# An antibody against a GyrI-like domain, change by change

Let's begin with a tryptophan. It sat in a loop near the end of our target, a GyrI-like domain-containing protein from Bacteroidota, at the edge of a site that ran across acidic loops and a helical face.

Here is the target: MANYKAVISENAEKPYAALRREVAQQEIPNEIPPLVDVLLNLLQEANIKPNGECFFRYISCSNDGQMVIEAGFPVEKVDLKSEIIQFGSFPEGKYLSVIHDGDYGNLIEAHKYLENYAKTNNLTLDESKTESGVVWGSRAEIYLTEPDLTPIEDWKTEVSFLLK

And here is the starting antibody Fv: VH: EVQLQQSGAELVKPGASVKLSCKASGYQFTDRYIYWVKQRPGQGPEWIGEIVYDFNLKKFNEKFKSKATLTVDKSSSTAYIQLSSLTSEDSAVYYCSSWHFKRKKRKLKWYWGQGTTLTVSS VL: DVVMTQTPKFLLVSAGDRVTITCKASQSLDFDIAWYQQKPGQSPKLLIYYDFFRYTGVPDRFTGSGYGTDFTFTISAVQAEDLAVYFCQQNTSSQWTFGGGTKLEIK

This is the structural model for those sequences.
Amino acid sequence: MANYKAVISENAEKPYAALRREVAQQEIPNEIPPLVDVLLNLLQEANIKPNGECFFRYISCSNDGQMVIEAGFPVEKVDLKSEIIQFGSFPEGKYLSVIHDGDYGNLIEAHKYLENYAKTNNLTLDESKTESGVVWGSRAEIYLTEPDLTPIEDWKTEVSFLLK
Amino acid sequence: EVQLQQSGAELVKPGASVKLSCKASGYQFTDRYIYWVKQRPGQGPEWIGEIVYDFNLKKFNEKFKSKATLTVDKSSSTAYIQLSSLTSEDSAVYYCSSWHFKRKKRKLKWYWGQGTTLTVSS
Amino acid sequence: DVVMTQTPKFLLVSAGDRVTITCKASQSLDFDIAWYQQKPGQSPKLLIYYDFFRYTGVPDRFTGSGYGTDFTFTISAVQAEDLAVYFCQQNTSSQWTFGGGTKLEIK
Repeated sequence: MANYKAVISENAEKPYAALRREVAQQEIPNEIPPLVDVLLNLLQEANIKPNGECFFRYISCSNDGQMVIEAGFPVEKVDLKSEIIQFGSFPEGKYLSVIHDGDYGNLIEAHKYLENYAKTNNLTLDESKTESGVVWGSRAEIYLTEPDLTPIEDWKTEVSFLLK
Repeated sequence: EVQLQQSGAELVKPGASVKLSCKASGYQFTDRYIYWVKQRPGQGPEWIGEIVYDFNLKKFNEKFKSKATLTVDKSSSTAYIQLSSLTSEDSAVYYCSSWHFKRKKRKLKWYWGQGTTLTVSS
Repeated sequence: DVVMTQTPKFLLVSAGDRVTITCKASQSLDFDIAWYQQKPGQSPKLLIYYDFFRYTGVPDRFTGSGYGTDFTFTISAVQAEDLAVYFCQQNTSSQWTFGGGTKLEIK
């Protein structure tokens, strides 16, 4: 288990472009990462340049275990309509985050750590429970290293949760 | 390196049941879907269903929900399809398939078994 | 269920010809289309996935394109080794449906 050090920061709103899918949690490792390359192809065709790291944003989880997830890149805000690309933003606000070192297979531990950290420190995560599941204000994995260009031991991933 | 090895051809009587196997060689099999596909001669493939190997979670094409039973044996890295109440309509080649995305290589890997021919004949 | 309607069912062409195969989906799809080649007695072989990415080792002459409900597979210059049946396939989340297939023969 990695030694996590939680950080709280004030972040400005950050616009992004993403592809959105609804998948079961078990499907994530196979269904979501390829969307990064699909999105990069679409952004190139639209002449939109990423200006930050690839991320996965967890939007919601239904009671039956289906998750709505976005795979995306920060971009400058554009006035473009797309039936395919989701243009959104990370909200301005306070974020609780940690850096995860190494293989992505253990990222769940970073998520668990932050959930426990919030509970033990009386921090309120921005989330809404409904009859159908949970919706998160912002819960994301930001991939600070490119996996195909970086040894696994040097991978770094930020896990970031929006606070109320 | 990864290979899906399917069991041999079967000749069975109408009304019987049969169990076909698909054995994986590779550790990554445990984090993959195992898909089953039926293909009758001269026709396109039909998806039967899937099982998530590590979690024993299943989804079925409604057409096959009462016909097919999907299971896995984790100790032998083997997936199974059992077909019940066989008729001549069940005569086909049955394939297993699996795929995964290798994050380190940014590559999709997709595997198919060689197929098992099932003949249902009186 | 998404129905995939594939045309044509049969093509007889000469080496060097351009081949175009079309699949229509009964509802709009986003990056859910794969294209397969299947030679007699063999398993399906993936050629194209997510509408337009070539699978590893697939030659440049094979391309996929399309948007919404209309998807196209093209062989730019057919070679004798391309004799096969070709299928489209969709995967919306976890369900697969296949086109009826196109048998390609070379004169």

Every structure and every effect on binding here was computed, a judgment of a modelled interface rather than a measurement.

That tryptophan was the target's Trp155. I'll mark antibody residues HC or LC, for heavy or light chain, numbered sequentially along each. Every mutant was built on the best design so far, the current lead, and compared with it.

## HC K104R

Following HC K104R, the antibody was predicted to bind much more weakly, so the starting design stayed. In CDR-H3, HC Lys104 had rested against target Trp155 and hydrogen-bonded to the backbone of Pro147 and Thr150. The mutant could not be placed reliably. Charge was conserved, so perhaps arginine's broader tip fitted these surroundings poorly.

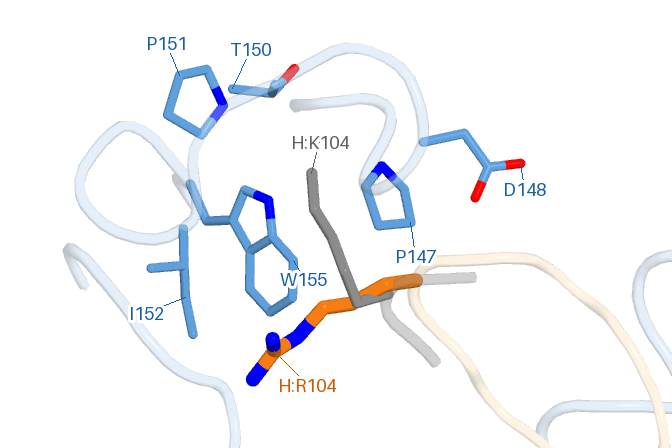
HC K104R near target Pro147, Thr150 and Trp155, with the old side chain gray, the new one orange and the target's residues blue. The close-ups each come from a single predicted structure, whose polar contacts are dashed; the text follows the consensus of the predictions, so the two can differ.

## LC S94R

Applied to the current lead, LC S94R favored predicted binding and was carried forward. The serine in CDR-L3 had made no lasting contact. Arginine reached the target, lying against Glu27 and forming salt bridges with Glu27 and Glu31. A long, positive side chain plausibly suited this acidic stretch of helix.

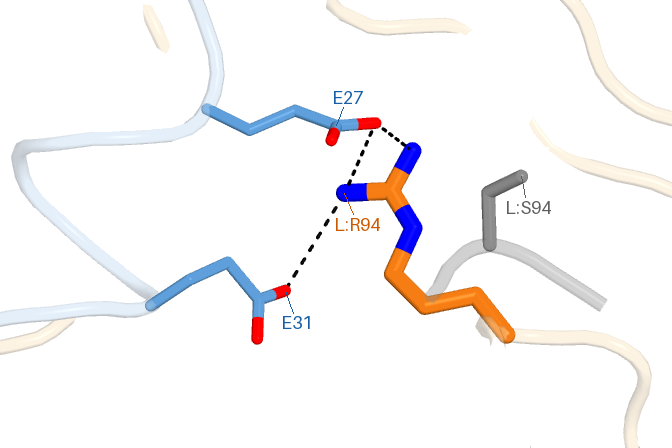
LC S94R with target Glu27 and Glu31.

## HC F55E

With HC F55E introduced, the computed verdict was severe impairment, and the change was dropped. HC Phe55, in CDR-H2, had leaned on target Gln26; with glutamate, no convincing complex emerged. Losing a hydrophobic surface while adding negative charge near target Glu27 could explain that.

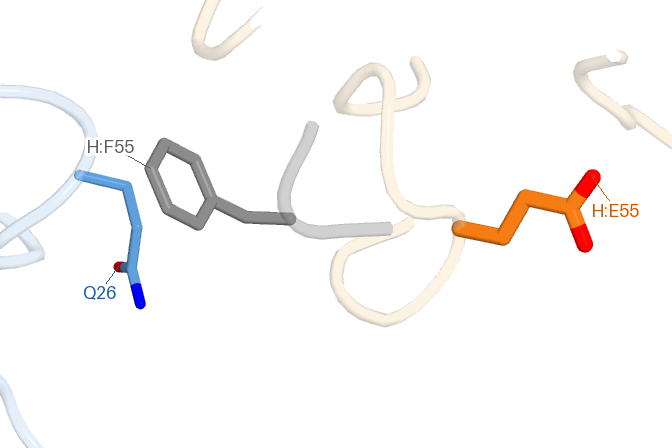
HC F55E, laid onto the earlier design's pose, beside target Gln26.

## HC R106N

After HC R106N, modelled binding was far weaker, and the current lead stood. This CDR-H3 arginine had formed salt bridges with target Asp37 and Asp148, linking a helix to a loop. The mutant's position was uncertain, but a short, neutral asparagine presumably could not replace that link.

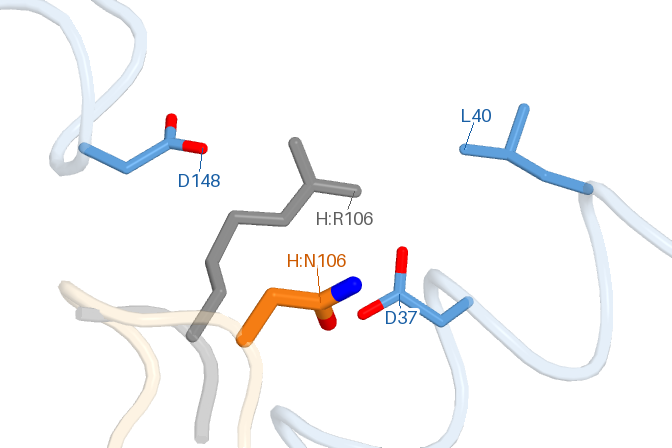
HC R106N, laid onto the earlier design's pose, with target Asp37 and Asp148.

## HC R32S, HC F101Y and LC F53V

Together, HC R32S, HC F101Y and LC F53V favored computed binding, and all were kept. HC Tyr101 preserved the phenylalanine's backbone hydrogen bond to target Asn30 and its contact with Pro33 and Pro34, while also settling against Asn30. HC Ser32 gave up a marginal touch on Asn30, and LC Val53 only grazed target Val38, where phenylalanine had covered Asp37 and Val38.

Elsewhere, LC Asp32 gained a salt bridge to target Arg21, and HC Glu50 no longer crowded the similarly charged target Glu27. I can't credit any one change.

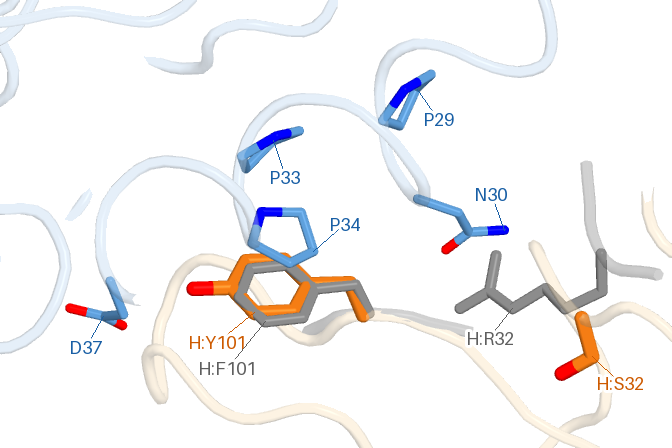
HC F101Y and HC R32S with target Asn30, Pro33 and Pro34.

## LC D32Q and LC Y50R

For LC D32Q with LC Y50R, the predicted verdict was heavy impairment, and neither was retained. LC Asp32, in CDR-L1, had paired with target Arg21, while LC Tyr50, in CDR-L2, had covered Pro34 and Val38. No dependable arrangement was found. Either removing the acid or putting a charge against that nonpolar patch might have been responsible.

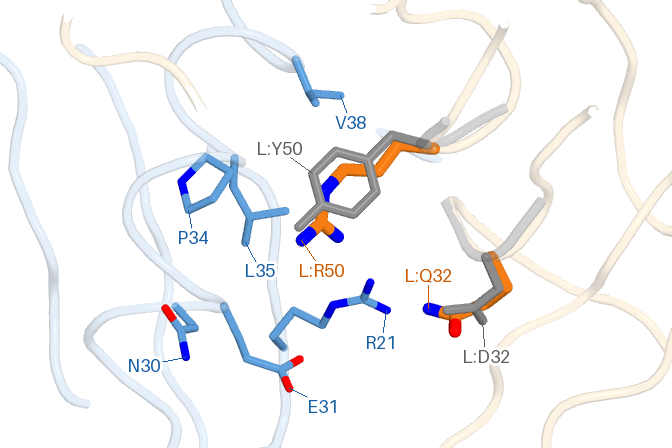
LC Y50R and LC D32Q, laid onto the earlier design's pose, with target Arg21, Pro34 and Val38.

## HC F55I and HC R106Y

Following HC F55I and HC R106Y, the antibody was expected to bind far more weakly, so both were discarded. The old side chains had met target Gln26 and the Asp37–Asp148 pair, respectively; the mutant had no trustworthy placement. Losing the arginine's charge again was a reasonable suspect, though branched isoleucine might also have hurt.

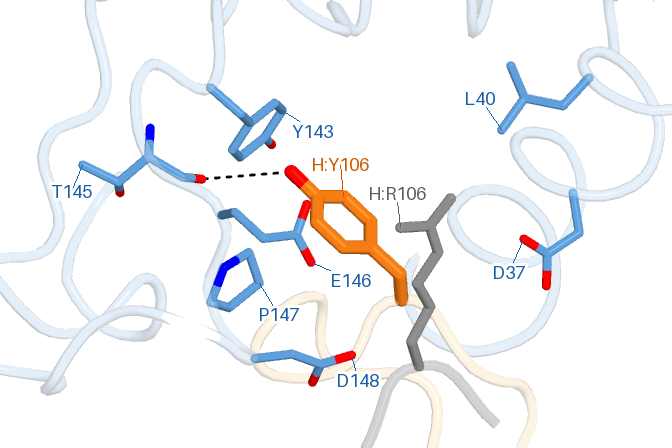
HC R106Y with target Asp37, Glu146 and Asp148.

## HC H100T and HC K104R

On the current lead, HC H100T plus HC K104R strongly disfavored predicted binding and went no further. Threonine hydrogen-bonded to target Asn30, which histidine had only brushed. But HC Arg104 lay against target Ile152, without lysine's Thr150 backbone bond or Trp155 contact. Notice that a new hydrogen bond did not guarantee a better interface.

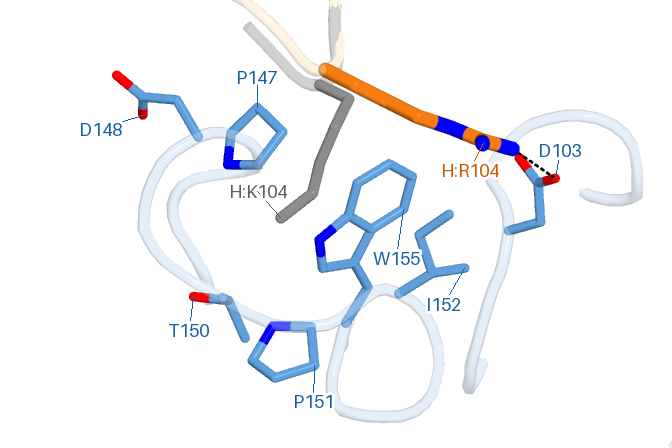
HC K104R with target Thr150, Ile152 and Trp155.

## LC D32Q and LC Y50I

When LC D32Q came with LC Y50I, the computed verdict was major impairment, leaving the current lead in place. Glutamine scarcely reached target Arg21, so the salt bridge went. Isoleucine held target Val38 but lost Pro34. Hydrophobicity alone may not have replaced the ring's breadth, although the lost charge clouded that reading.

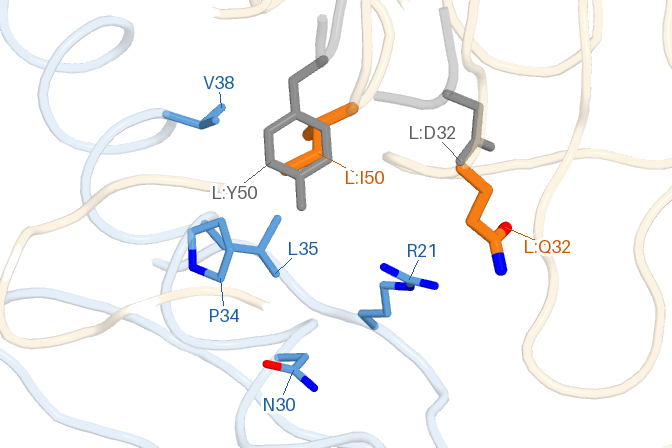
LC Y50I and LC D32Q with target Arg21, Pro34 and Val38.

## LC F31L and LC W96I

After LC F31L and LC W96I, predicted binding was stronger, and this mutant became the current lead. Leucine, in CDR-L1, kept target Leu19, Val38 and Ile84 while releasing Leu42. The salt bridge to target Arg21 passed from LC Asp32 to LC Asp30. LC position 96 made no stable target contact before or after. A smaller side chain may have let the loop settle, but the contacts didn't clearly explain the gain.

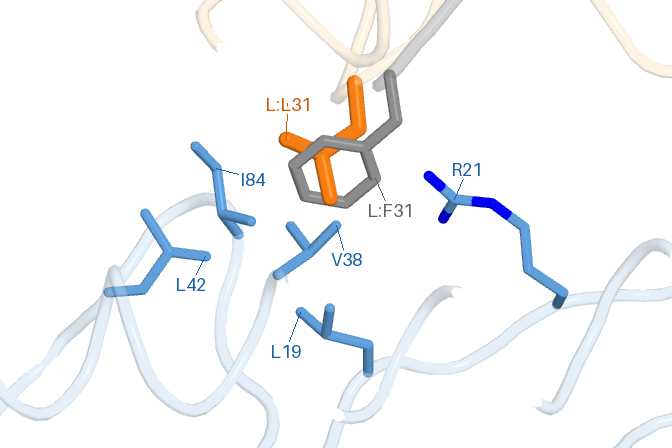
LC F31L among target Leu19, Val38, Leu42 and Ile84.

## HC R103V and HC K104R

Applied together, HC R103V and HC K104R were roughly neutral for modelled binding, and were not adopted. HC Arg103 had reached target Pro33, Phe56, Tyr104, Tyr143 and Pro147; valine kept only Pro147. HC Arg104 lost lysine's backbone bonds but lay against target Ile152 and Trp155. So arginine could be tolerated here, perhaps because a smaller neighbor gave it room.

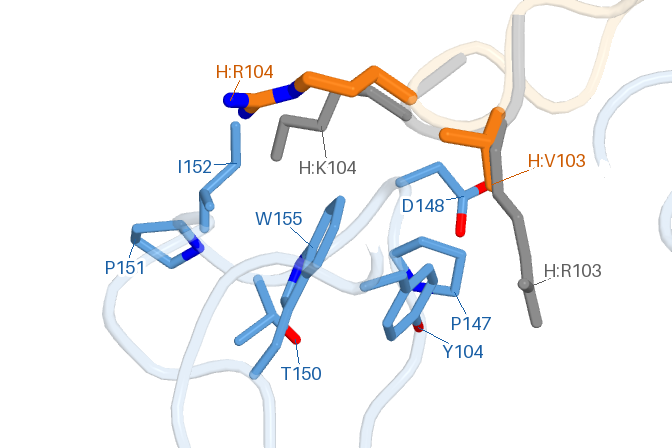
HC K104R and HC R103V with target Tyr104, Pro147, Ile152 and Trp155.

## HC W99H, LC Y50V and LC S93Y

With HC W99H, LC Y50V and LC S93Y, the predicted verdict was steep impairment, and all were rejected. Histidine lost the CDR-H3 tryptophan's contact with target Asn30 and Glu31. Valine just skimmed target Val38, where tyrosine had covered Pro34, Leu35 and Val38. LC Tyr93 added only a faint touch on target Glu22. Shrinking both aromatics probably left the helical face poorly covered.

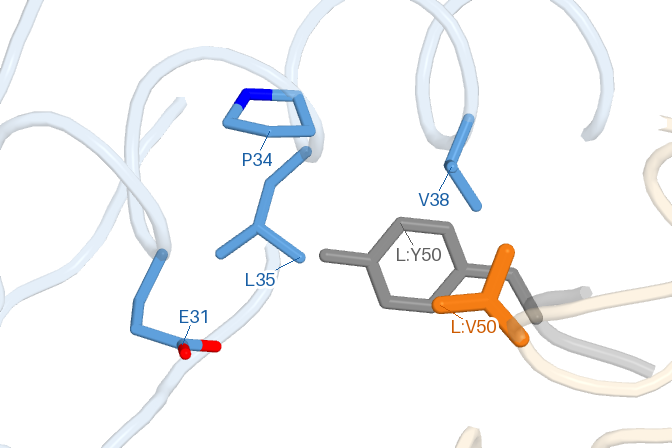
LC Y50V with target Pro34, Leu35 and Val38.

## HC Y33T, HC R103Y and LC D30A

Following HC Y33T, HC R103Y and LC D30A, the antibody was predicted to bind about as strongly as before, so the current lead stayed. Threonine lost the CDR-H1 tyrosine's hold on target Glu27 and Glu31, and hardly met Asn30. Alanine kept the backbone bond to target Arg21 but lost the salt bridge and the Ile84 contact.

HC Tyr103 hydrogen-bonded to target Asp103 and lay against Tyr104 and Trp155, while HC Lys104 lost its backbone bonds. The new contacts may have offset the losses.

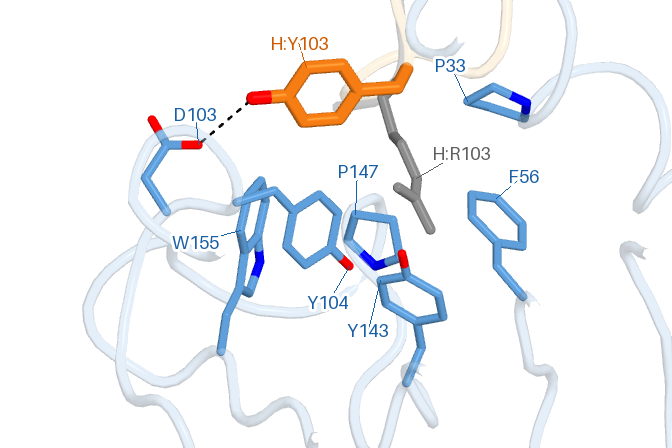
HC R103Y with target Asp103, Tyr104 and Trp155.

## HC Y53F

HC Y53F proved essentially neutral for computed binding and was left out. Neither ring made a persistent target contact from this CDR-H2 position, so the hydroxyl probably had little to contribute.

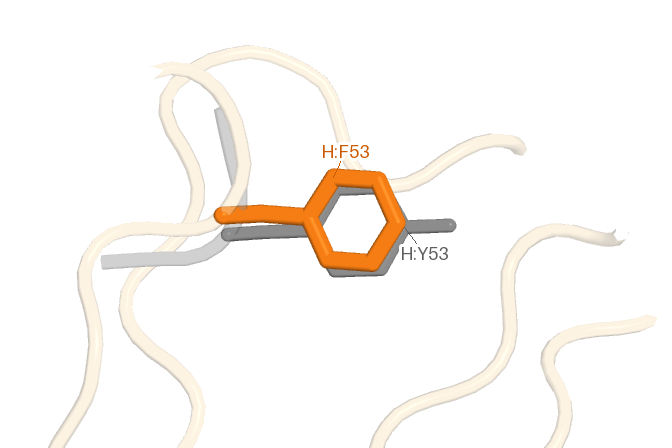
HC Y53F, with no target residue close enough to be drawn.

## HC W99H, LC L31Y and LC F52T

Once HC W99H, LC L31Y and LC F52T were introduced, the modelled verdict was severe impairment, and none survived. Histidine again lost target Asn30 and Glu31. Threonine abandoned the CDR-L2 phenylalanine's contacts with target Val38, Asn41 and Leu42. LC Tyr31 kept target Leu19 and Ile84, exchanged Val38 for Arg21 and Leu35, and hydrogen-bonded to the Arg20 backbone. Those additions apparently could not repay the losses.

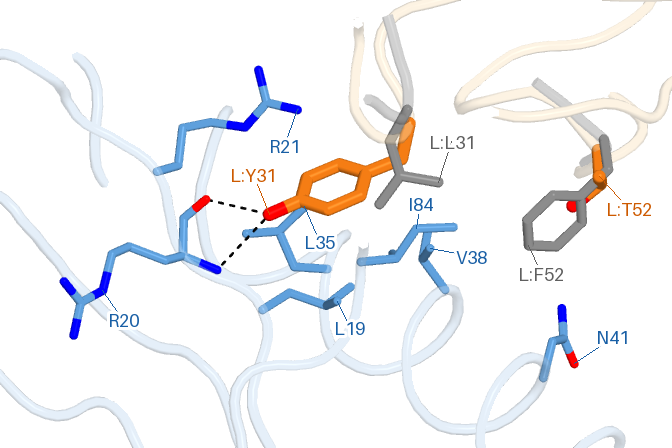
LC L31Y and LC F52T with target Leu19, Arg20, Val38, Asn41 and Ile84.

## HC F55M

After HC F55M, expected binding was about as strong as before, and phenylalanine stayed. Methionine lay against target Gln26 just as the ring had, and HC Leu57 joined it there. A flexible, nonpolar side chain seemed sufficient.

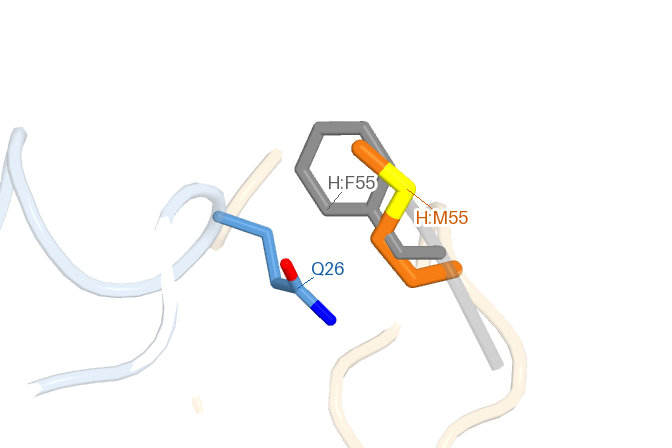
HC F55M beside target Gln26.

## LC F52Y

Applied to the current lead, LC F52Y disfavored predicted binding and was set aside. Tyrosine kept target Leu42 but lost Val38 and Asn41. Accommodating the hydroxyl may have shifted the ring away from that part of the helix.

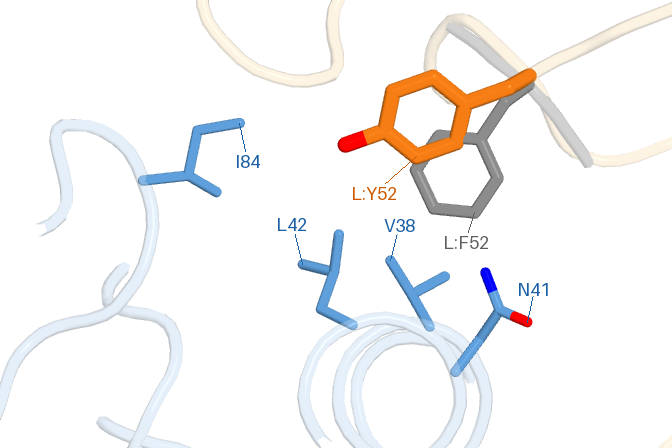
LC F52Y with target Val38, Asn41 and Leu42.

## The resulting antibody

The best design overall carried HC R32S and F101Y, with LC F31L, F53V, S94R and W96I. It was predicted to bind far better than the start, with a confidently modelled interface.

Here is its sequence: VH: EVQLQQSGAELVKPGASVKLSCKASGYQFTDSYIYWVKQRPGQGPEWIGEIVYDFNLKKFNEKFKSKATLTVDKSSSTAYIQLSSLTSEDSAVYYCSSWHYKRKKRKLKWYWGQGTTLTVSS VL: DVVMTQTPKFLLVSAGDRVTITCKASQSLDLDIAWYQQKPGQSPKLLIYYDFVRYTGVPDRFTGSGYGTDFTFTISAVQAEDLAVYFCQQNTSRQITFGGGTKLEIK

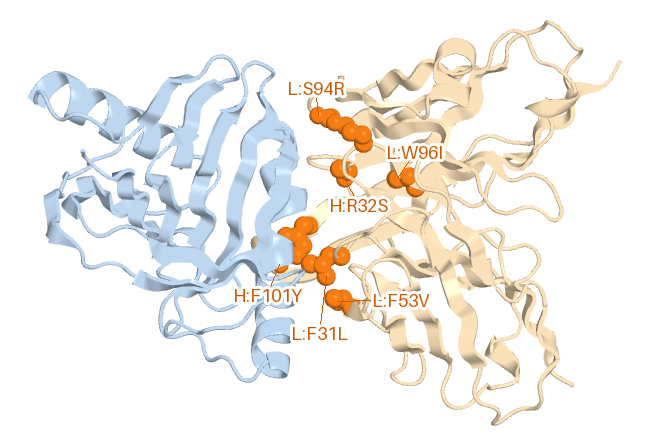
The whole final complex, with the target pale blue, the antibody pale orange and side chains that differ from the start as orange spheres.

## What this target wanted

So what did the predictions favor? First, positive charge toward the acidic patches: HC Arg106 at target Asp37, Glu146 and Asp148, and HC Lys104 beside Trp155. LC Arg94 also helped, although its salt bridges did not persist in the final model. Target Arg21 paired with a CDR-L1 aspartate, though losing LC Asp30 was tolerated in one combination.

Second, they favored broad aromatic cover on the helical face: HC Trp99 at target Asn30 and Glu31, HC Tyr101 over Pro33 and Pro34, LC Tyr50 over Pro34 and Val38, and LC Phe52 along Val38, Asn41 and Leu42. Much of that evidence came from combined changes. Leucine suited LC 31, phenylalanine or methionine suited HC 55, and HC 103 accepted varied side chains in combination.

Finally, they argued against an acid at HC 55, a neutral residue at HC 106, shrinking HC Trp99 or LC Tyr50, and a hydroxyl on LC Phe52. Even arginine for HC Lys104 was unfavorable, except when its neighbor changed too.